A phenylalanine in a short helix of the target, a flowering-plant AAA+ ATPase domain-containing protein, lay at the centre of the site studied here. Prolines surrounded it, with a loop on one side and two arginines on the other. The starting design was a 63-residue minibinder.

Target sequence: MAGTGKCLLVTGPPGVGKTTLIMRVFDMIRVFNPNLKIQGFYTREMRERGQRVGFQVVTLDGRTSLLASSTVSSQESMTWPNVGKYKVDIASFESIALPELQVKDDTHLFIIDELGKMEMFSPSFFPAVLKVLGSNIPLLASIPIPKFGRDLPGVARLKNQPGVTVITLSESNRDSMKEHIFDVFSGWLPKQ

Starting design: MKSKKEKEKLKKKRAELTLNYSDFLEFIQEYGDFDDEQAKHYMARVKRFFSKRFRELDEAANQ

A model of the two together, with the target as the first chain:
């Protein structure tokens, strides 16, 4: 890939606040740059009576679809891959997430939460992420912390691309990391 | 007749597709949690996806 890619990958332990950090940076960028076209998605827990029963994909403009569920029992779900107690609805994920990863002439920023295990069951997803990286449009994304020192297969290759920086989030650096990420993207984004 | 630059671009795209497929197969081997019927159904979908992409690159190379 020629050029200098513009990508920050946020990693850290489960529950450390990666989604919260990314969405706060997104909100800050929108406040300071209300006319930017920002594409992407984040994930949100689904709960029933206090119990987590799944995950949704939510586009930045508010559309939602299922990512994974522990409560589905349809004929279709019998063929879905498993992650723990959850069955991953790849078709539902792809239907909403992949359009948000199309590189358009007027796109200014991509946000992806998360380049994770469930999402990687889609064979279309990682190639779409690589296309975003190759566009040199700024990308803010989260990745899971490596397990036994190993990243997910596609993620390892992504980290080695030119212009990709990995940032580790902790409880102690959340506020300073938010400011740092905002400053980096402010320098990459066109001025209003 | 394709230029040298166009032939190299297609070769690079094909090499990238090969790496993507290899990474995906490694991911499935390590993280796949399927019974036999799930595996058959899921892998058929995966094979269709990659076969289509390889065919598209091969067709572009022959234009």
């Amino acid at each position: 890939m020629a050029g200098t890619g513009k990508c920050l990958l946020v990693t850290g332990p489960p529950g450390v606040g990666k989604t919260t950090l990314i969405m706060r940076v997104f909100d800050m960028i929108r406040v300071f740059n209300p006319n930017l076209k920002i594409q992407g998605f984040y994930t949100r827990e689904m709960r029933e009576r206090g119990q987590r029963v799944g995950f949704q994909v939510v586009t930045l403009d508010g559309r939602t679809s299922l990512l994974a569920s522990s409560t589905v029992s349809s004929q279709e779900s019998m063929t879905w891959p498993n992650v723990g107690k959850y069955k991953v609805d790849i078709a539902s994920f792809e239907s909403i997430a992949l359009p948000e990863l199309q590189v358009k002439d007027d796109t200014h920023l991509f946000i992806i939460d998360e380049l994770g295990k469930m999402e990687m069951f889609s064979p279309s997803f990682f190639p779409a992420v690589l296309k975003v990286l190759g566009s040199n449009i700024p990308l803010l994304a989260s990745i899971p912390i490596p397990k036994f020192g190993r990243d997910l297969p596609g993620v390892a290759r992504l980290k080695n691309q030119p212009g990709v920086t990995v940032i580790t989030l902790s409880e102690s650096n959340r506020d300073s990391m938010k400011e740092h990420i905002f400053d980096v993207f402010s320098g990459w984004l066109p001025k209003q | 007749m394709k230029s040298k630059k166009e032939k190299e671009k297609l070769k690079k795209k094909r090499a990238e597709l090969t790496l993507n497929y290899s990474d995906f197969l490694e991911f499935i081997q390590e993280y796949g949690d399927f019974d036999d019927e799930q595996a058959k159904h899921y892998m058929a979908r995966v094979k269709r996806f990659f076969s289509k992409r390889f065919r598209e690159l091969d067709e572009a190379a022959n234009q």

That phenylalanine was Phe121; residues numbered above 63 belong to the target, and the rest to the binder. The binder's first helix lay against Phe121, Pro153 and Arg157, while its second reached from the Trp80 loop to Pro123. All structures and effects on binding described here came from computation, not experiment. Each candidate was built on the running best and compared with it.

## Candidate 1: positions 16, 24 and 38

Changing glutamate 16 to glutamine, phenylalanine 24 to glutamine and glutamine 38 to arginine was expected to enhance affinity. Gln24 gave up ring packing against Phe121 but hydrogen-bonded to the Met120 backbone. Arg38 kept the backbone hydrogen bonds to Met78 and Trp80 and added Ser77, despite the nearby positive charge of Lys87. Position 16 remained peripheral. Arginine suits backbone carbonyls, although no substitution could be credited alone. This became the running best.

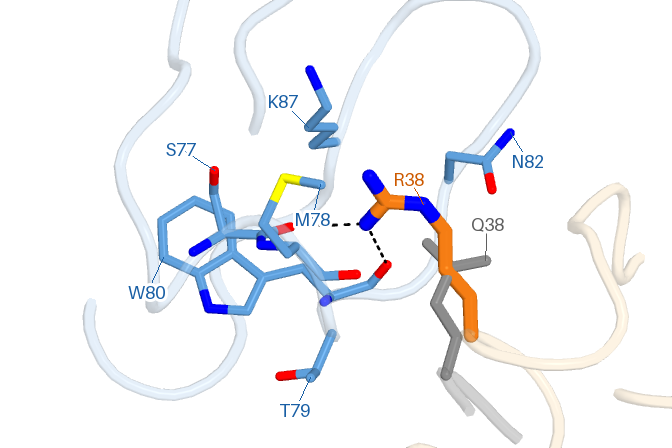
Glutamine 38 to arginine beside Ser77, Met78, Trp80 and Lys87, with the old side chain gray, the new one orange and target residues blue. In every panel, a dashed line is a polar contact in that particular model; the text counts only contacts that most of the models share.

## Candidate 2: positions 42 and 49

Tyrosine 42 to valine with phenylalanine 49 to methionine ranked far worse, yielding no reliable complex. Tyr42 had lain against Pro81, Ile90 and Phe121 and hydrogen-bonded to the Phe121 backbone, while Phe49 had covered Pro123 and Ser124. Removing both rings probably cost too much packing.

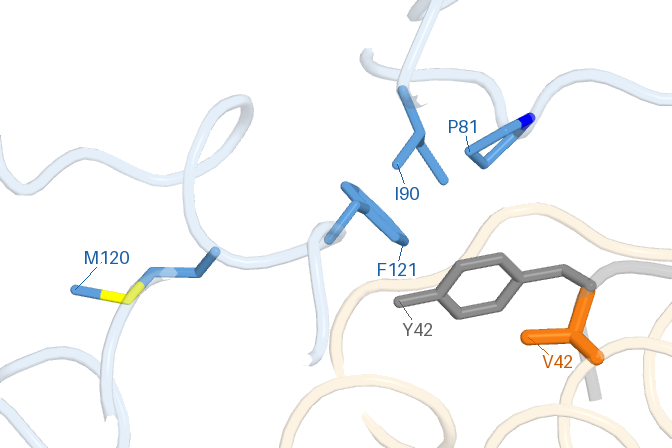
Tyrosine 42 to valine near Pro81, Ile90 and Phe121.

## Candidate 3: positions 19, 23 and 49

Leucine 19 to methionine, aspartate 23 to proline and phenylalanine 49 to asparagine were together predicted to diminish binding greatly. No dependable arrangement emerged. Leu19 had only grazed Arg157, but proline could not reproduce Asp23's salt bridge to it and may have distorted the helix. Asparagine also offered Pro123 little nonpolar surface.

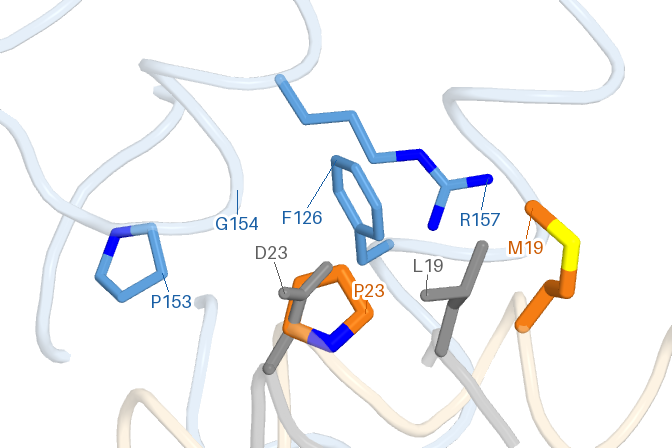
Aspartate 23 to proline and leucine 19 to methionine near Pro153 and Arg157.

## Candidate 4: positions 42 and 49

With tyrosine 42 to phenylalanine and phenylalanine 49 to aspartate, the design was a much poorer predicted binder. Its placement was uncertain, but it lacked the hydroxyl for bonding to the Phe121 backbone and carried a charge where a ring had covered Pro123. Either could have mattered.

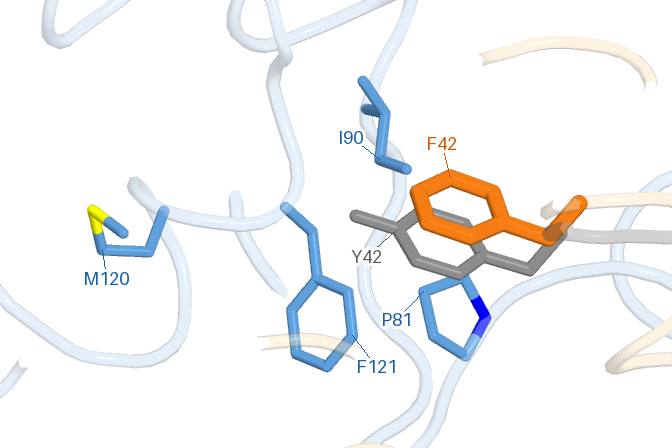
Tyrosine 42 to phenylalanine near Pro81, Ile90 and Phe121.

## Candidate 5: positions 20 and 33

Asparagine 20 to aspartate and aspartate 33 to asparagine gave a better predicted binder. Position 20 still touched Pro127, and its hydrogen bond to Arg157 became a salt bridge alongside that of Asp23. Position 33 lost a marginal contact with Asn82, which Phe34 now touched. The added charge pairing was the likelier cause, and both substitutions were carried forward.

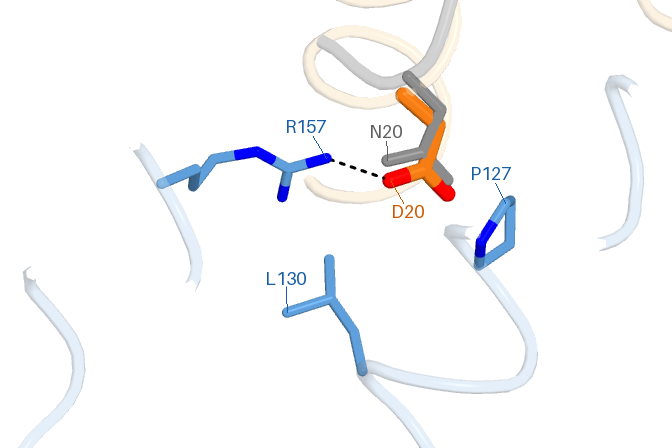
Asparagine 20 to aspartate near Pro127 and Arg157.

## Candidate 6: positions 24, 30 and 42

The combination of glutamine 24 to lysine, glutamate 30 to arginine and tyrosine 42 to histidine was predicted to bind far worse. His42 touched only Phe121, without tyrosine's hydrogen bond, and Arg30 brought positive charge close to Arg150. These changes apparently outweighed new backbone hydrogen bonds from Lys24 to Ser122 and from Arg30 to Asp151.

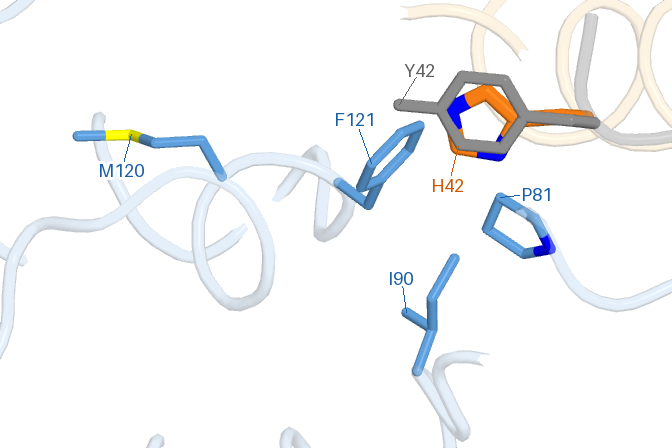
Tyrosine 42 to histidine near Pro81, Ile90 and Phe121.

## Candidate 7: positions 27, 30 and 50

Phenylalanine 27 to tyrosine, glutamate 30 to asparagine and phenylalanine 50 to lysine were expected to reduce affinity sharply. The complex could not be modelled reliably. Phe27 had nestled among Lys117, Met120, Phe121, Leu152 and Pro153, where a hydroxyl may not have fitted. Lysine was also an unlikely substitute for Phe50's ring on Pro123.

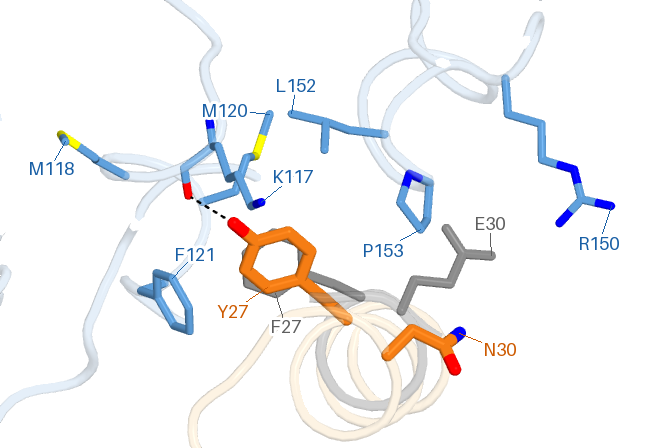
Phenylalanine 27 to tyrosine and glutamate 30 to asparagine near Phe121, Arg150 and Pro153.

## Candidate 8: positions 19, 24 and 27

A candidate carrying leucine 19 to glutamine, glutamine 24 to tryptophan and phenylalanine 27 to tryptophan ranked much worse. Gln19 still rested against Arg157, but Trp24 lost the Met120 hydrogen bond and found no lasting partner. Trp27 retained only Phe121 and Pro153, suggesting that the larger ring fitted the pocket poorly.

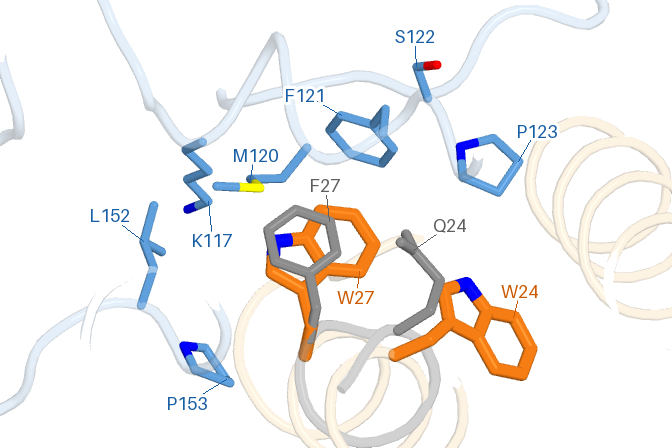
Phenylalanine 27 to tryptophan and glutamine 24 to tryptophan near Met120, Phe121 and Pro153.

## Candidate 9: positions 24 and 27

Glutamine 24 to alanine and phenylalanine 27 to leucine were predicted to diminish binding severely, and left no trustworthy complex. Alanine's side chain could not hydrogen-bond to Met120, and leucine may have underfilled the pocket. Smaller and larger replacements for Phe27 had thus fared alike, although none was tested alone.

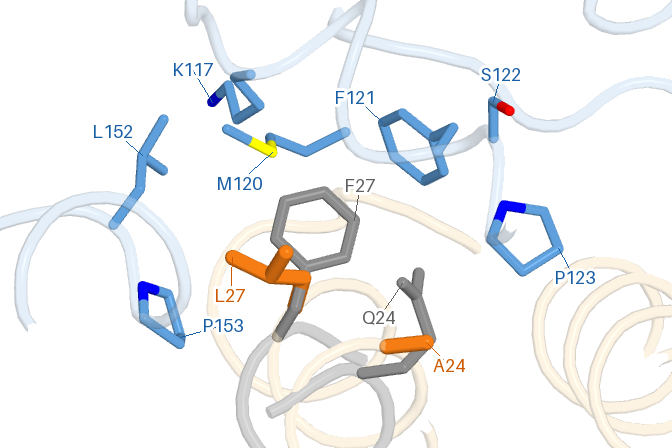
Phenylalanine 27 to leucine and glutamine 24 to alanine, laid onto the earlier design's pose, near Met120, Phe121 and Pro153.

## Candidate 10: positions 34 and 50

Changing phenylalanine 34 to leucine and phenylalanine 50 to serine produced a far poorer predicted binder. Leu34 preserved contact with Pro81 and Phe121, though not Asn82, whereas Ser50 no longer reached Pro123. Arg38 also lost its bond to Ser77. New hydrogen bonds from Tyr31 apparently did not compensate.

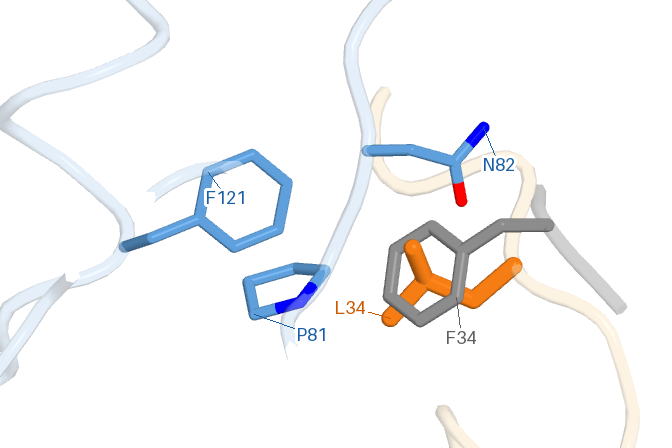
Phenylalanine 34 to leucine near Pro81, Asn82 and Phe121.

## Candidate 11: positions 23, 34 and 42

Aspartate 23 to serine, phenylalanine 34 to serine and tyrosine 42 to valine together ranked far worse. The salt bridge from position 23 to Arg157 became a simple hydrogen bond, Ser34 made no steady contact, and Val42 lost Ile90 and the Phe121 backbone bond. The shorter side chains probably left the central patch poorly covered.

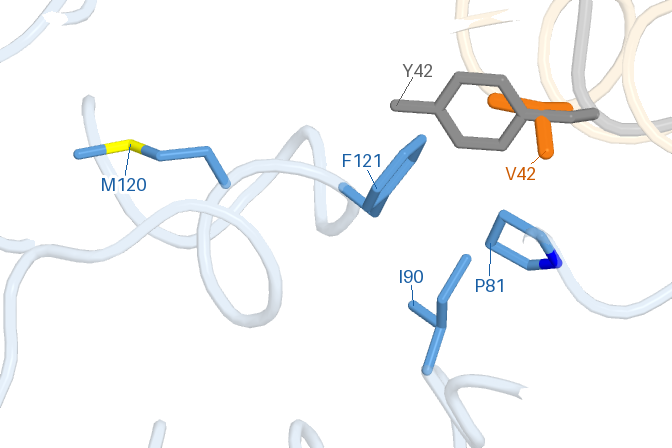
Tyrosine 42 to valine near Pro81, Ile90 and Phe121.

## Candidate 12: positions 38 and 42

Arginine 38 to isoleucine with tyrosine 42 to glutamate was expected to reduce affinity greatly. Ile38, with no side-chain donor, merely brushed the loop that arginine had hydrogen-bonded. Glu42 touched only Pro81, placing a charge in a largely nonpolar site. Arg45 took over bonding to the Phe121 backbone but lost its salt bridge with Glu94.

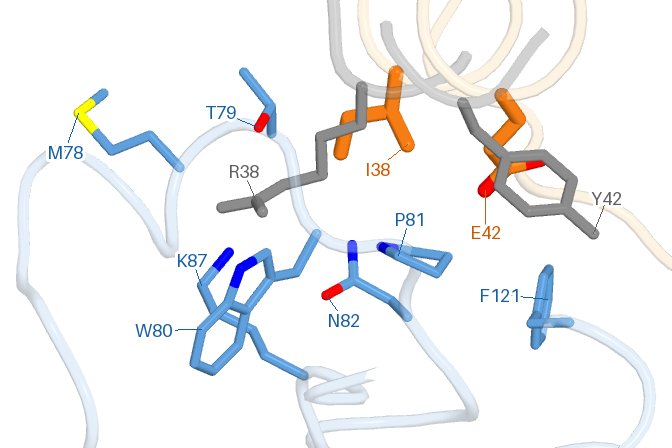
Arginine 38 to isoleucine and tyrosine 42 to glutamate near Trp80, Pro81 and Phe121.

## Candidate 13: positions 23, 30 and 38

After aspartate 23 to valine, glutamate 30 to aspartate and arginine 38 to methionine, the design was predicted to bind much worse. Val23 kept Pro153 but lost the Arg157 salt bridge, and position 30 stayed marginal. Met38 lay against Trp80 and Pro81 without hydrogen bonds. Packing alone seemed unable to replace these polar interactions.

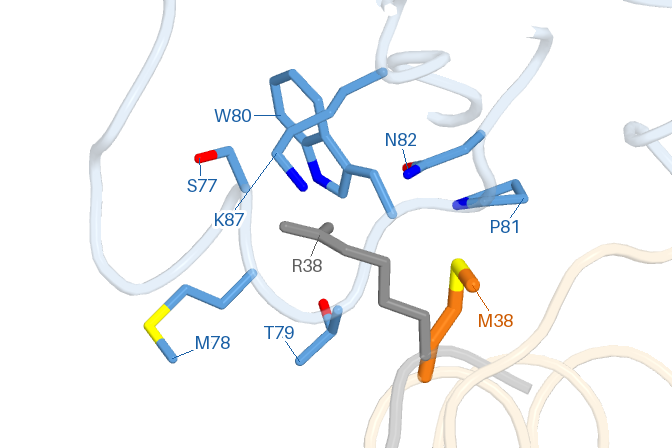
Arginine 38 to methionine near Ser77, Met78, Trp80 and Pro81.

## Candidate 14: positions 30 and 49

Glutamate 30 to lysine and phenylalanine 49 to lysine made a much poorer predicted binder. Lys30 sat near Arg150, as Arg30 had, and Lys49 only skimmed Pro123 and Ser124. Charge repulsion and lost ring packing were both plausible causes.

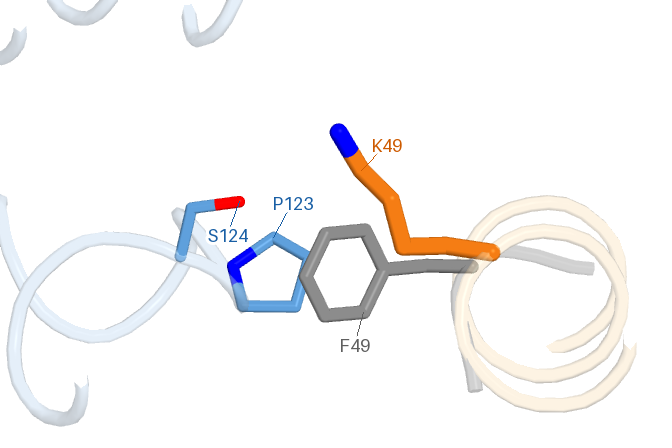
Phenylalanine 49 to lysine near Pro123 and Ser124.

## Candidate 15: positions 38, 42 and 45

Arginine 38 to glutamine, tyrosine 42 to phenylalanine and arginine 45 to aspartate ranked far worse. Gln38 bonded only to the Trp80 backbone, and Phe42 lost both Pro81 and the Phe121 hydrogen bond. Asp45 gave up Ile90 and the salt bridge to Glu94, whose charge it now shared. The second helix had shed much of its polar anchoring.

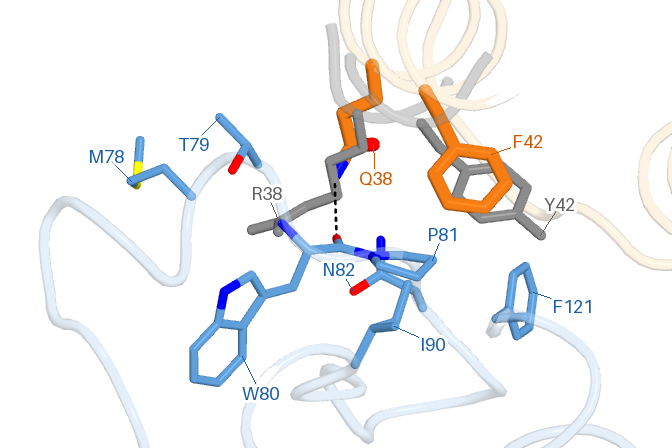
Arginine 38 to glutamine and tyrosine 42 to phenylalanine near Trp80, Pro81, Ile90 and Phe121.

## Candidate 16: positions 19 and 31

Leucine 19 to glutamine with tyrosine 31 to leucine was predicted to boost binding. Gln19 lay against Arg157 as leucine had, while Leu31 exchanged tyrosine's contacts with Lys117 and Leu152 for Phe121. Arg38 also gained contact with Asn82 as Phe34 lost it. Extra nonpolar cover for Phe121 may have helped, although neither substitution was isolated. Both were retained.

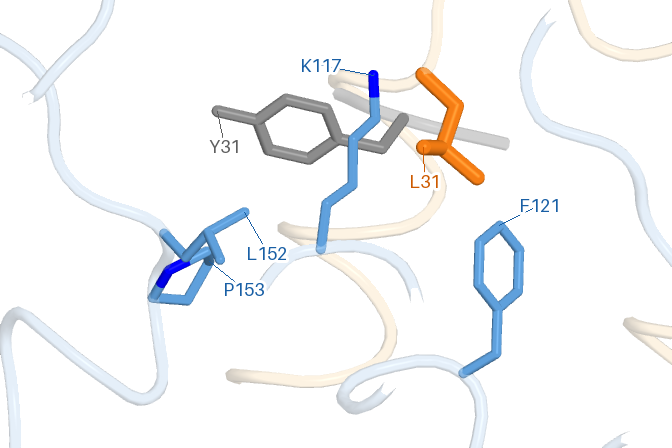
Tyrosine 31 to leucine near Lys117, Phe121 and Leu152.

## What the predictions favored

The best design overall combined the substitutions of candidates 1, 5 and 16. It ranked far better than the start, and its interface was predicted with confidence.

Final design: MKSKKEKEKLKKKRAQLTQDYSDQLEFIQELGNFDDERAKHYMARVKRFFSKRFRELDEAANQ

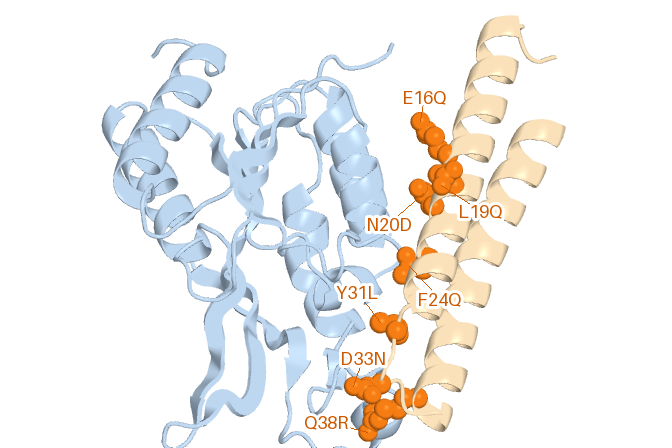
The whole final complex, with the target pale blue, the binder pale orange and side chains that differ from the start as orange spheres.

Because substitutions always came in groups, preferences at single positions remained inferences. The predictions favored a nonpolar enclosure for Phe121, formed by phenylalanines at 27 and 34, leucine at 31 and tyrosine at 42, whose hydroxyl could also bond to the target backbone. Phenylalanines at 49 and 50 covered Pro123.

Around this core, they favored aspartates at 20 and 23 for Arg157, glutamate at 30 for Arg150 and arginine at 45 for Glu94. The exposed target backbone suited hydrogen-bond donors: glutamine at 24 for Met120 and arginine at 38 for the stretch from Ser77 to Trp80.

They disfavored positive charge near Arg150, acid facing Glu94, loss of the acid at 23, nonpolar residues at 38, small or polar residues over Pro123, and every replacement tried for Phe27 or Tyr42.